Mutating a minibinder against a pentatricopeptide repeat protein

Target, a pentatricopeptide repeat-containing protein from fabids, or possibly one domain of it: MISSPHGGLHAEAPISTSPEQTIFIFATGYLSGYHISSIKDDEFECENEWERLLKPFGLKELRRSLYKITPFQLCKLLELPLDVSTSLELFQWAGAQREYCHSFEVYFALIDKLGMSKEFKVIDRLLLKMKEEGVVFRDSLFIVIMKYYGRAGLLGQATRLLLEIKDVFFCEPSFRSYNVVLDILVATNCPSEASNIFYYMLRKGVSPTVYTFDVVMKALCMVIKHRIPVDI

Starting binder, 74 residues: DDLLEELLDELVEEMDDPEEKREARKAVRAAKKARRNRASRSVQDRIVRRAKRFALKYGNPSALLIFILIYLLF

Folding the sequences together gives this model.
Amino acid sequence: MISSPHGGLHAEAPISTSPEQTIFIFATGYLSGYHISSIKDDEFECENEWERLLKPFGLKELRRSLYKITPFQLCKLLELPLDVSTSLELFQWAGAQREYCHSFEVYFALIDKLGMSKEFKVIDRLLLKMKEEGVVFRDSLFIVIMKYYGRAGLLGQATRLLLEIKDVFFCEPSFRSYNVVLDILVATNCPSEASNIFYYMLRKGVSPTVYTFDVVMKALCMVIKHRIPVDI
Amino acid sequence: DDLLEELLDELVEEMDDPEEKREARKAVRAAKKARRNRASRSVQDRIVRRAKRFALKYGNPSALLIFILIYLLF
Repeated sequence: MISSPHGGLHAEAPISTSPEQTIFIFATGYLSGYHISSIKDDEFECENEWERLLKPFGLKELRRSLYKITPFQLCKLLELPLDVSTSLELFQWAGAQREYCHSFEVYFALIDKLGMSKEFKVIDRLLLKMKEEGVVFRDSLFIVIMKYYGRAGLLGQATRLLLEIKDVFFCEPSFRSYNVVLDILVATNCPSEASNIFYYMLRKGVSPTVYTFDVVMKALCMVIKHRIPVDI
Repeated sequence: DDLLEELLDELVEEMDDPEEKREARKAVRAAKKARRNRASRSVQDRIVRRAKRFALKYGNPSALLIFILIYLLF
């Protein structure tokens, strides 16, 4: 799920017509100025350097320079690879402004970071805060949270959230929400639970897609393989 | 918006290193021009990438803040 290349550093400001990264792999033990194991990952080194530069990024200096921040600006800041602690400080600082309300997009960006860090209790508190503020929920938020639950192996939490989208958060779950949970259950070898979610989807009147049927068919095949050994 | 541009000008003027100051001024002018001309997303992205490279090159808090303010300008 994390797609950030480890960053990259392009070292070509100087010259380096001499670096011969011919077969740049980890040819260890080979003394070569040219055999630059991970060195030619200039873009990777730039991203690592970037993350290091941002770590000491002082909330104090930004707060001194900006009198106030809009939800759009905060959302852009949260897209930077700031750590969770700094992101929460910015969120709290912006929320203390007069005549300011966090947008759905701000909450989405923050929750996405928290999910990557498996801070699910903080996510629960933010969902409650969103309800109290009257922020209208969108299905896309729950899809992201359920995916993080699935990556963390918290299958019960993912399915419980799916069942709560309508009654607790007053948002209509789309077929995409069901497909996400079905994918999680099949990928983790839980075909009986996948069947239960599929029947629930039908009972709630949500139309399956071709993709939905493909996932359910995979679940059925998994059940059949377990009951009848195939010697073909 | 106008506040961000004013802050950028103040930050550049306070820089000590002549070369850093010159590069910062160039980055700020490019950002202001792109904003005034309502430049395309690809031009905006190029300006932001160059501001990031500037911040990486000098690696100090003022350079980073210049990047942040340019980043927020778009």

The site combines hydrophobic target residues, including Trp50, Leu53, Phe57, Leu77 and Leu80, with charged ones such as Glu47, Glu49 and Lys76. All structures and binding effects here, however plausible, are computed rather than measured. Each mutant is made from and compared with the incumbent, the best design so far.

Binder Glu14, in helix 1, has no lasting target contact. With E14R, would the binder hold on more firmly?

Prediction: No, about as firmly as before. Arg14 makes no lasting contact either, which may explain why reversing the charge matters little. The starting design stays the incumbent.

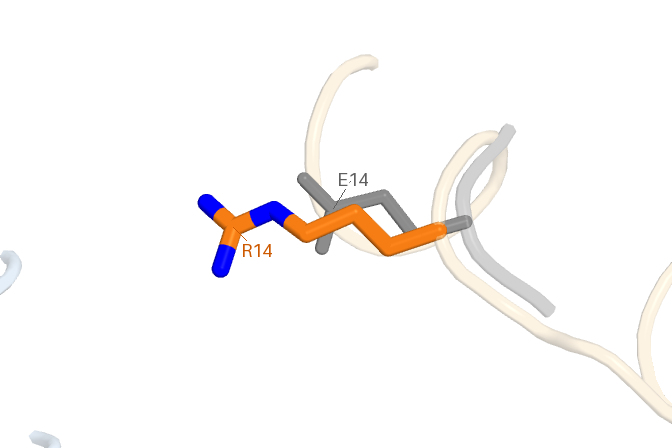
E14R, with the old side chain gray and the new orange; target residues, blue in close-ups, are too distant to appear. In every panel, a dashed line is a polar contact in that particular model; the text goes by what most predictions agree on, which may be fewer bonds.

Binder Leu72, in helix 4, rests against target Gln73 and Leu77. After L72V, is binding more or less avid?

Prediction: Far less avid, it seems. Val72 keeps both partners, and binder Leu69 gains target Leu66. The shorter, beta-branched valine may fit less snugly or weaken the helix.

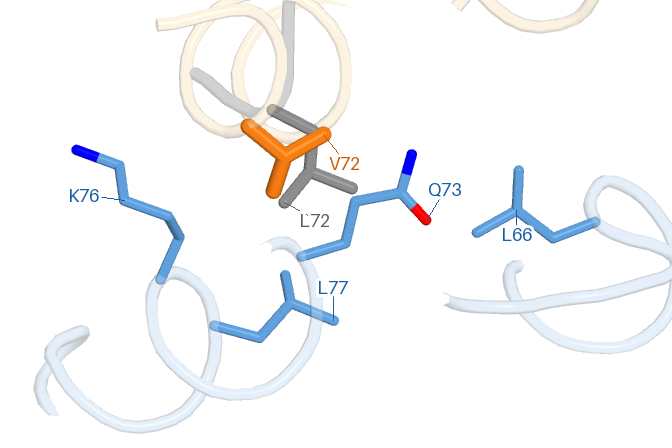
L72V with target Leu66, Gln73, Lys76 and Leu77.

Binder Leu4, in helix 1, grazes target Leu66 and Gln73. How does L4I rate for binding?

Prediction: Neutral, most likely. Ile4 settles against Leu66 and the binder shifts, but exchanging these similar side chains brings no evident advantage.

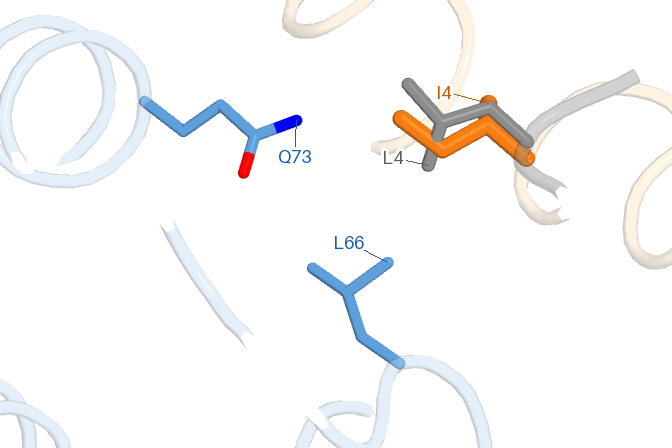
L4I with target Leu66 and Gln73.

Binder Ala55, in helix 3, brushes target Trp50 and Leu53, while Ile68, in helix 4, meets target Phe57 and Leu77. With A55G+I68M, would binding suffer?

Prediction: Yes, severely. The binder docks differently, with Gly55 out of contact and Met68 against target Phe198, Phe213 and Met217. Glycine may loosen its helix, or methionine may suit the original patch poorly; their effects cannot be separated.

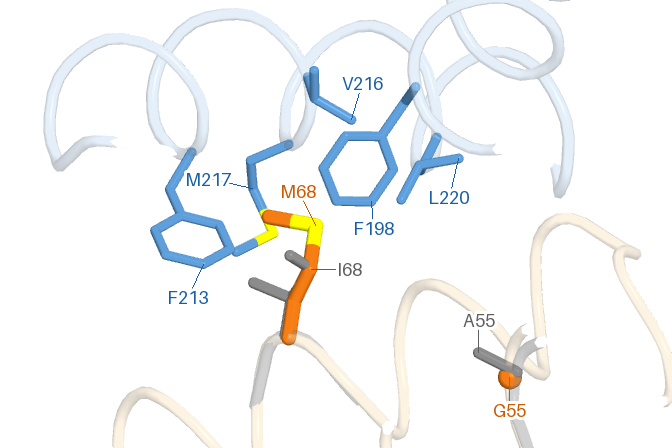
A55G+I68M with target Phe198, Phe213 and Met217, the old binder overlaid on the new pose.

Binder Pro61, in helix 4, just reaches target Glu61. Would P61Y give a firmer hold?

Prediction: No, a much weaker one. The mutant has no reliable placement on the target, so contacts cannot explain the loss. Perhaps compact proline shapes this part of the helix.

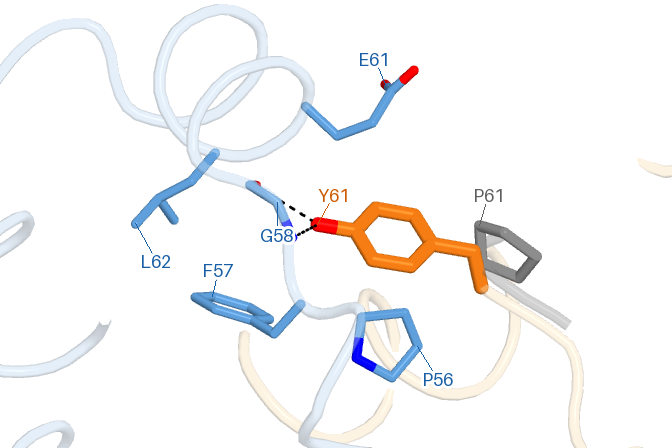
P61Y with target Pro56, Phe57, Gly58, Glu61 and Leu62.

Binder Phe74, at the chain's nonhelical end, skims target Phe72 and Lys76. Does F74V make binding more or less avid?

Prediction: Apparently neither. Val74 only brushes Lys76, suggesting the ring contributes little. Binder Tyr71 gains a backbone hydrogen bond to Lys76, but the mutation is not kept.

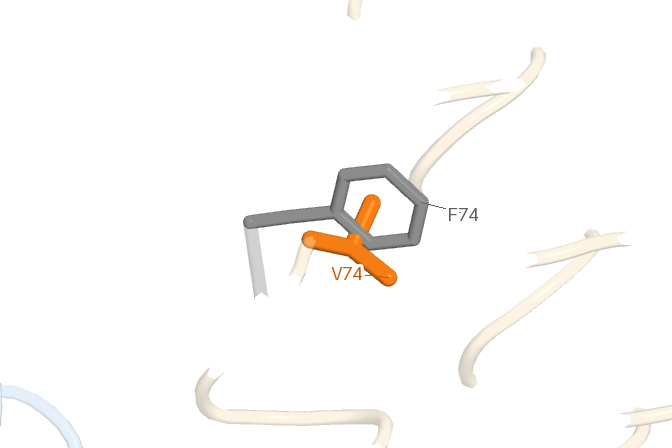
F74V, with no target residue near enough to draw.

Binder Lys52, in helix 3, forms a salt bridge with target Glu47 and lies against Trp50. How does K52E rate?

Prediction: Very harmful to binding, most likely. No dependable bound arrangement emerges. A negative charge facing Glu47 would plausibly turn attraction into repulsion.

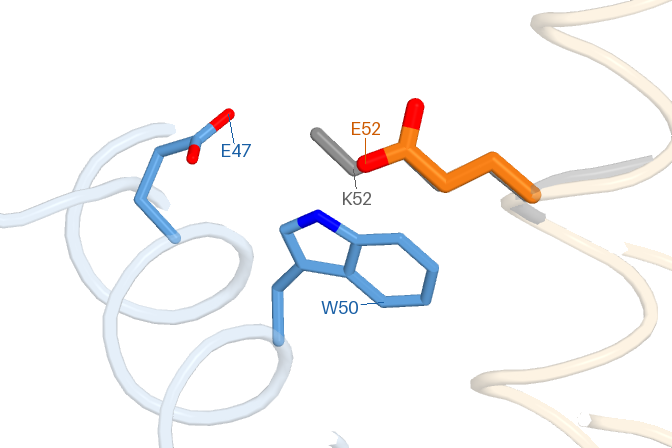
K52E overlaid on the earlier pose, with target Glu47 and Trp50.

Binder Ala55 lightly touches target Trp50 and Leu53. If A55L were made, would binding suffer?

Prediction: Yes. Leu55 and binder Leu56 both engage Leu53, while binder Leu64 loses Trp50 and Leu53. The added bulk seems to displace existing packing.

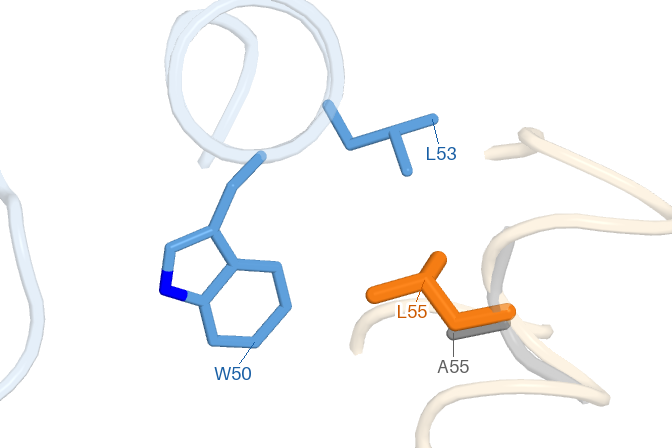
A55L with target Trp50 and Leu53.

Binder Lys52 offers its charge to target Glu47 and also contacts Trp50. With K52I, would the binder hold on more firmly?

Prediction: No, far less firmly. Ile52 meets target Trp50 and Leu53 but cannot form a salt bridge. The binder shifts: its Leu56 and Leu64 leave Trp50, though its Tyr71 gains a hydrogen bond to target Glu79. Together with K52E, this suggests the positive charge matters.

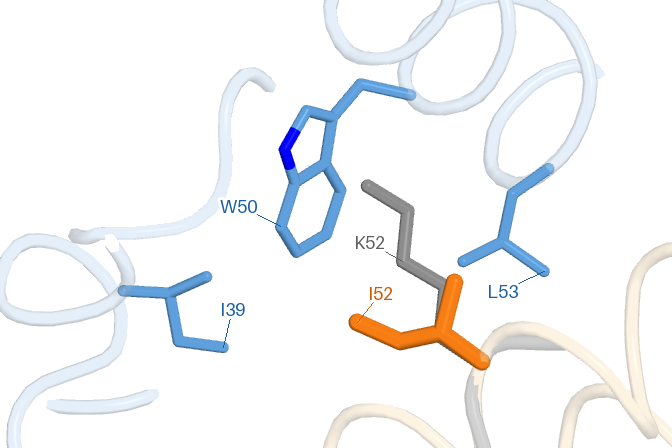
K52I with target Ile39, Trp50 and Leu53, the old binder overlaid on the new pose.

Binder Leu56, in helix 3, leans on target Glu49 and Trp50, while binder Phe74 grazes target Phe72 and Lys76. After L56I+F74M, is binding more or less avid?

Prediction: Less avid, it seems. The binder shifts, Ile56 retains only Trp50, and Met74 skims Lys76. Since position 74 tolerates valine, branching at 56 is the likelier cause, though it is not tested alone.

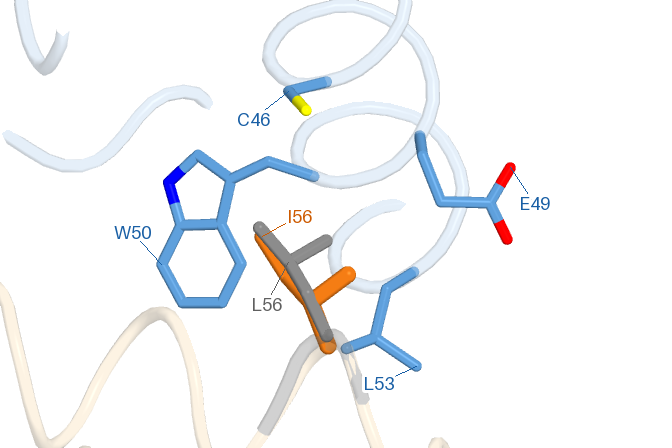
L56I with target Cys46, Glu49, Trp50 and Leu53.

In binder helix 4, Leu65 contacts target Leu62, and Phe67 contacts target Trp50 and Leu80. How does L65M+F67M rate?

Prediction: Harmful to binding, most likely. Met65 reaches target Glu61, Leu62 and Ser65, and Met67 trades Leu80 for Leu53. The binder shifts, its Leu56 and Leu64 leave Trp50, and its Lys52 salt bridge breaks. These losses may outweigh the gains, but neither mutation can be singled out.

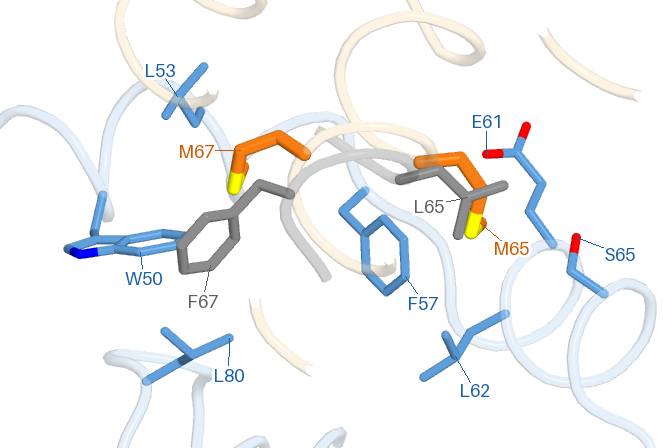
L65M+F67M with target Trp50, Leu53, Glu61, Leu62, Ser65 and Leu80.

Binder Phe74 sits at the fringe of target Phe72 and Lys76. Would binding suffer with F74W?

Prediction: No, it would hold steady. Trp74 makes the same faint contacts, and binder Tyr71 again gains a backbone hydrogen bond to Lys76. Size seems unimportant at this end.

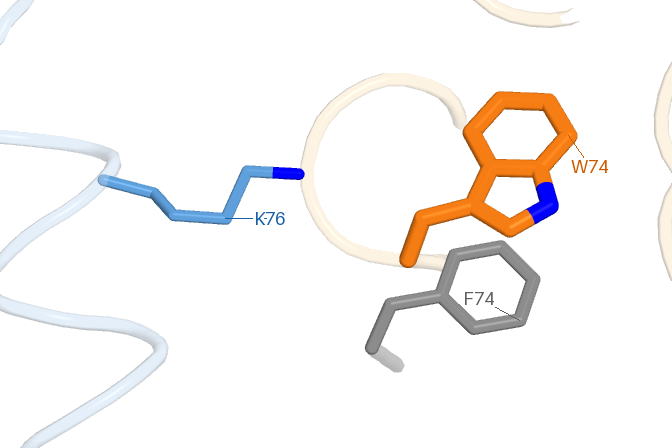
F74W with target Lys76.

Binder Val12, in helix 1, has no persistent target contact, whereas binder Phe67 meets target Trp50 and Leu80. Would V12A+F67Y tighten the hold?

Prediction: No, it would loosen it greatly. Ala12 stays out of contact, and the binder moves, putting Tyr67 against target Phe198 and Leu202. The hydroxyl may suit the original hydrophobic patch poorly, or alanine may weaken the binder's fold.

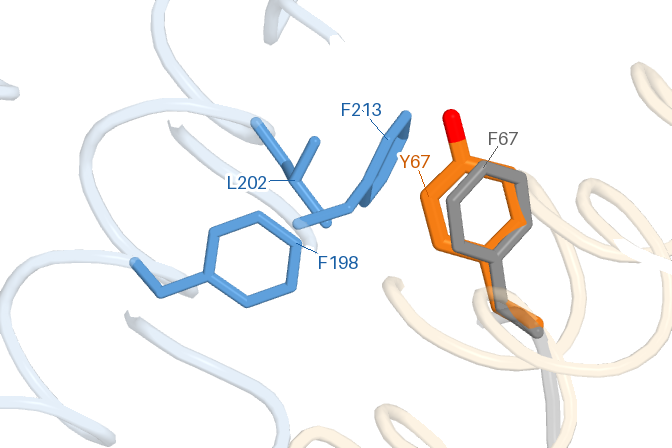
F67Y with target Phe198, Leu202 and Phe213, the old binder overlaid on the new pose.

Binder Glu10, in helix 1, lacks a stable target partner. After E10R, is binding more or less avid?

Prediction: More avid, it seems. Arg10 also lacks a stable partner, so contacts do not explain the gain. It may ease repulsion within this acidic helix. This mutant becomes the incumbent.

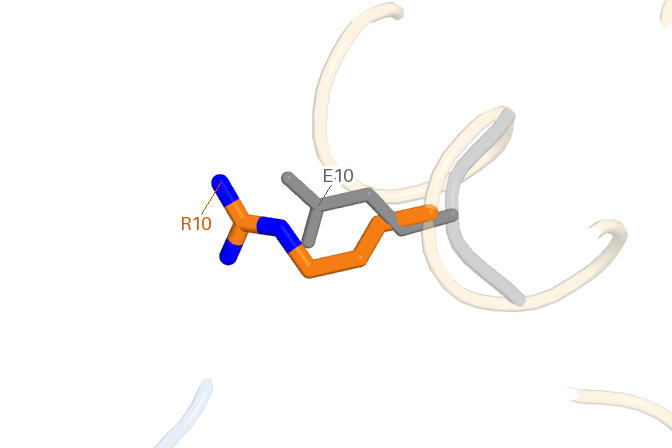
E10R, with no target residue near enough to draw.

Binder Leu3, in helix 1, grazes target Leu66, while Leu64, in helix 4, nestles among target Trp50, Leu53, Leu54 and Phe57. How does L3I+L64K rate?

Prediction: Beneficial to binding, most likely. Ile3 has no lasting contact; Lys64 keeps Leu53 and hydrogen-bonds to the backbone of target Arg52. The binder shifts, and its Lys52 switches from target Glu47 to Glu49. Lysine's hydrocarbon stem and polar tip may suit position 64, though neither mutation is tested alone. Both join E10R in the incumbent.

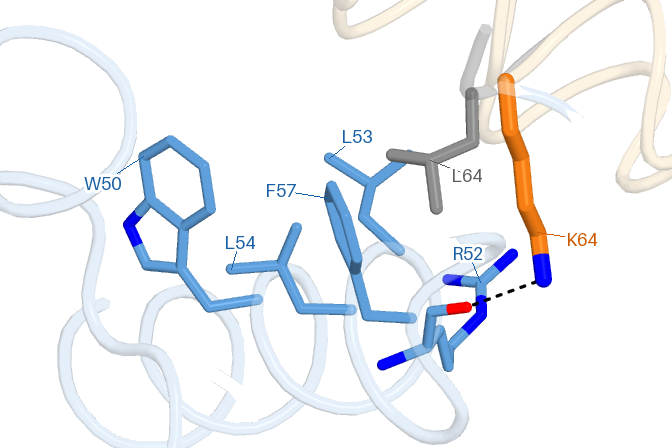
L64K with target Trp50, Arg52, Leu53, Leu54 and Phe57.

Binder Leu72 still rests on target Gln73 and Leu77. If L72F were made, would binding suffer?

Prediction: Yes, badly. Phe72 adds target Leu66, but binder Leu7, Leu65 and Ile68 lose target Leu66, Glu61 and Phe57, respectively. Given the valine result, this spot appears to need leucine's size and shape.

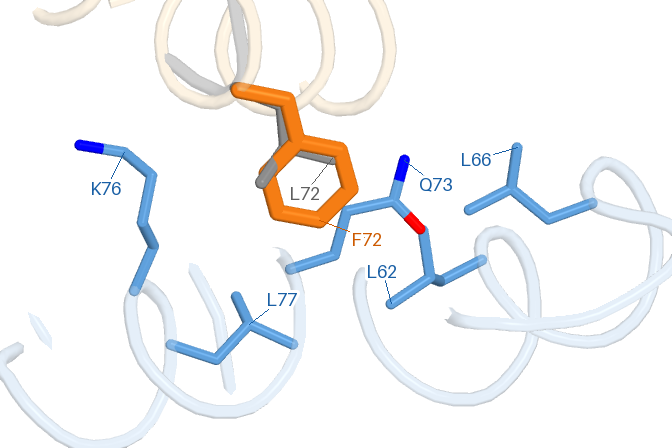
L72F with target Leu66, Gln73 and Leu77, the old binder overlaid on the new pose.

Binder Arg38, in a loop, has no regular target contact, and binder Pro61 now presses on target Glu61. With R38G+P61Q, would the binder hold on more firmly?

Prediction: No, less firmly. Gly38 remains out of contact, and Gln61 only brushes target Pro56 and Gly58. A cost for losing proline would fit P61Y, but a more flexible loop could also contribute.

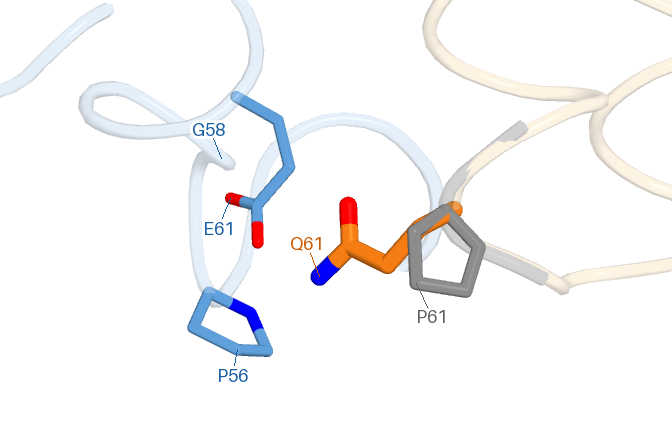
P61Q with target Pro56, Gly58 and Glu61.

Binder Leu7, in helix 1, lies against target Ser65 and Leu66. After L7A, is binding more or less avid?

Prediction: More avid, it seems. Ala7 keeps Ser65, binder Ile3 gains target Leu66 and Tyr67, and binder Tyr71 adds a backbone hydrogen bond to target Lys76. The smaller side chain may let helix 1 settle closer. L7A is carried forward.

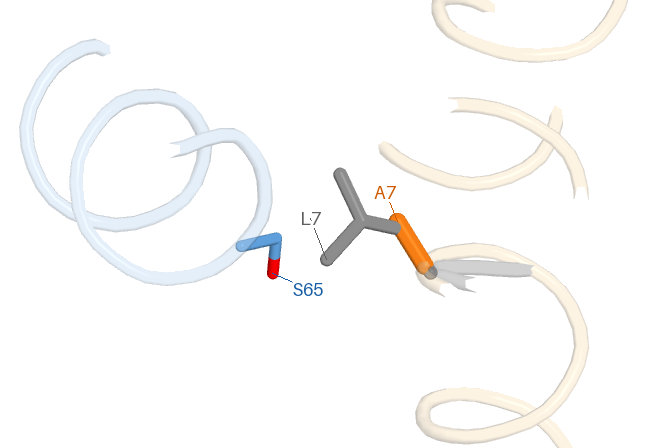
L7A with target Ser65, the old binder overlaid on the new pose.

The best design overall carries L3I+L7A+E10R+L64K and is predicted to bind far better than the start, with a confidently modelled interface: DDILEEALDRLVEEMDDPEEKREARKAVRAAKKARRNRASRSVQDRIVRRAKRFALKYGNPSAKLIFILIYLLF

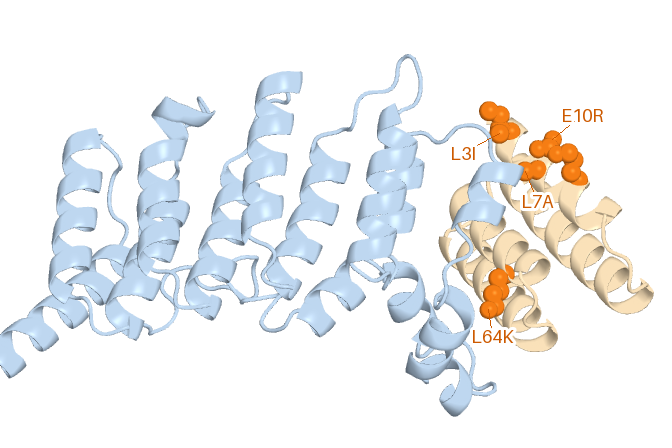
The final complex, with the target pale blue, the binder pale orange and side chains differing from the start as orange spheres.

The predictions favor a binder whose helix 4 presents well-fitted hydrophobic side chains: Leu65 to target Leu62, Phe67 to target Trp50 and Leu53, Ile68 to target Phe57, and especially Leu72 to target Gln73 and Leu77. Binder Tyr71, never varied, adds packing and hydrogen bonds at target Lys76.

Around that core, they favor a positive binder Lys52 facing a target glutamate, a small Ala55, and keeping Leu56 and Pro61. Binder Lys64, reaching the target backbone, is favored in combination with Ile3. Helix 1 does best with a small Ala7 and with Arg10, which in the final model hydrogen-bonds to the backbone of target Ser65. Binder positions 4, 14 and 74 tolerate the substitutions tried.

The predictions argue against removing the binder's positive charge at 52, shrinking or enlarging Leu72, and adding bulk at 55 or 61. New contacts at a mutated residue are no guarantee of improvement when its neighbors lose theirs.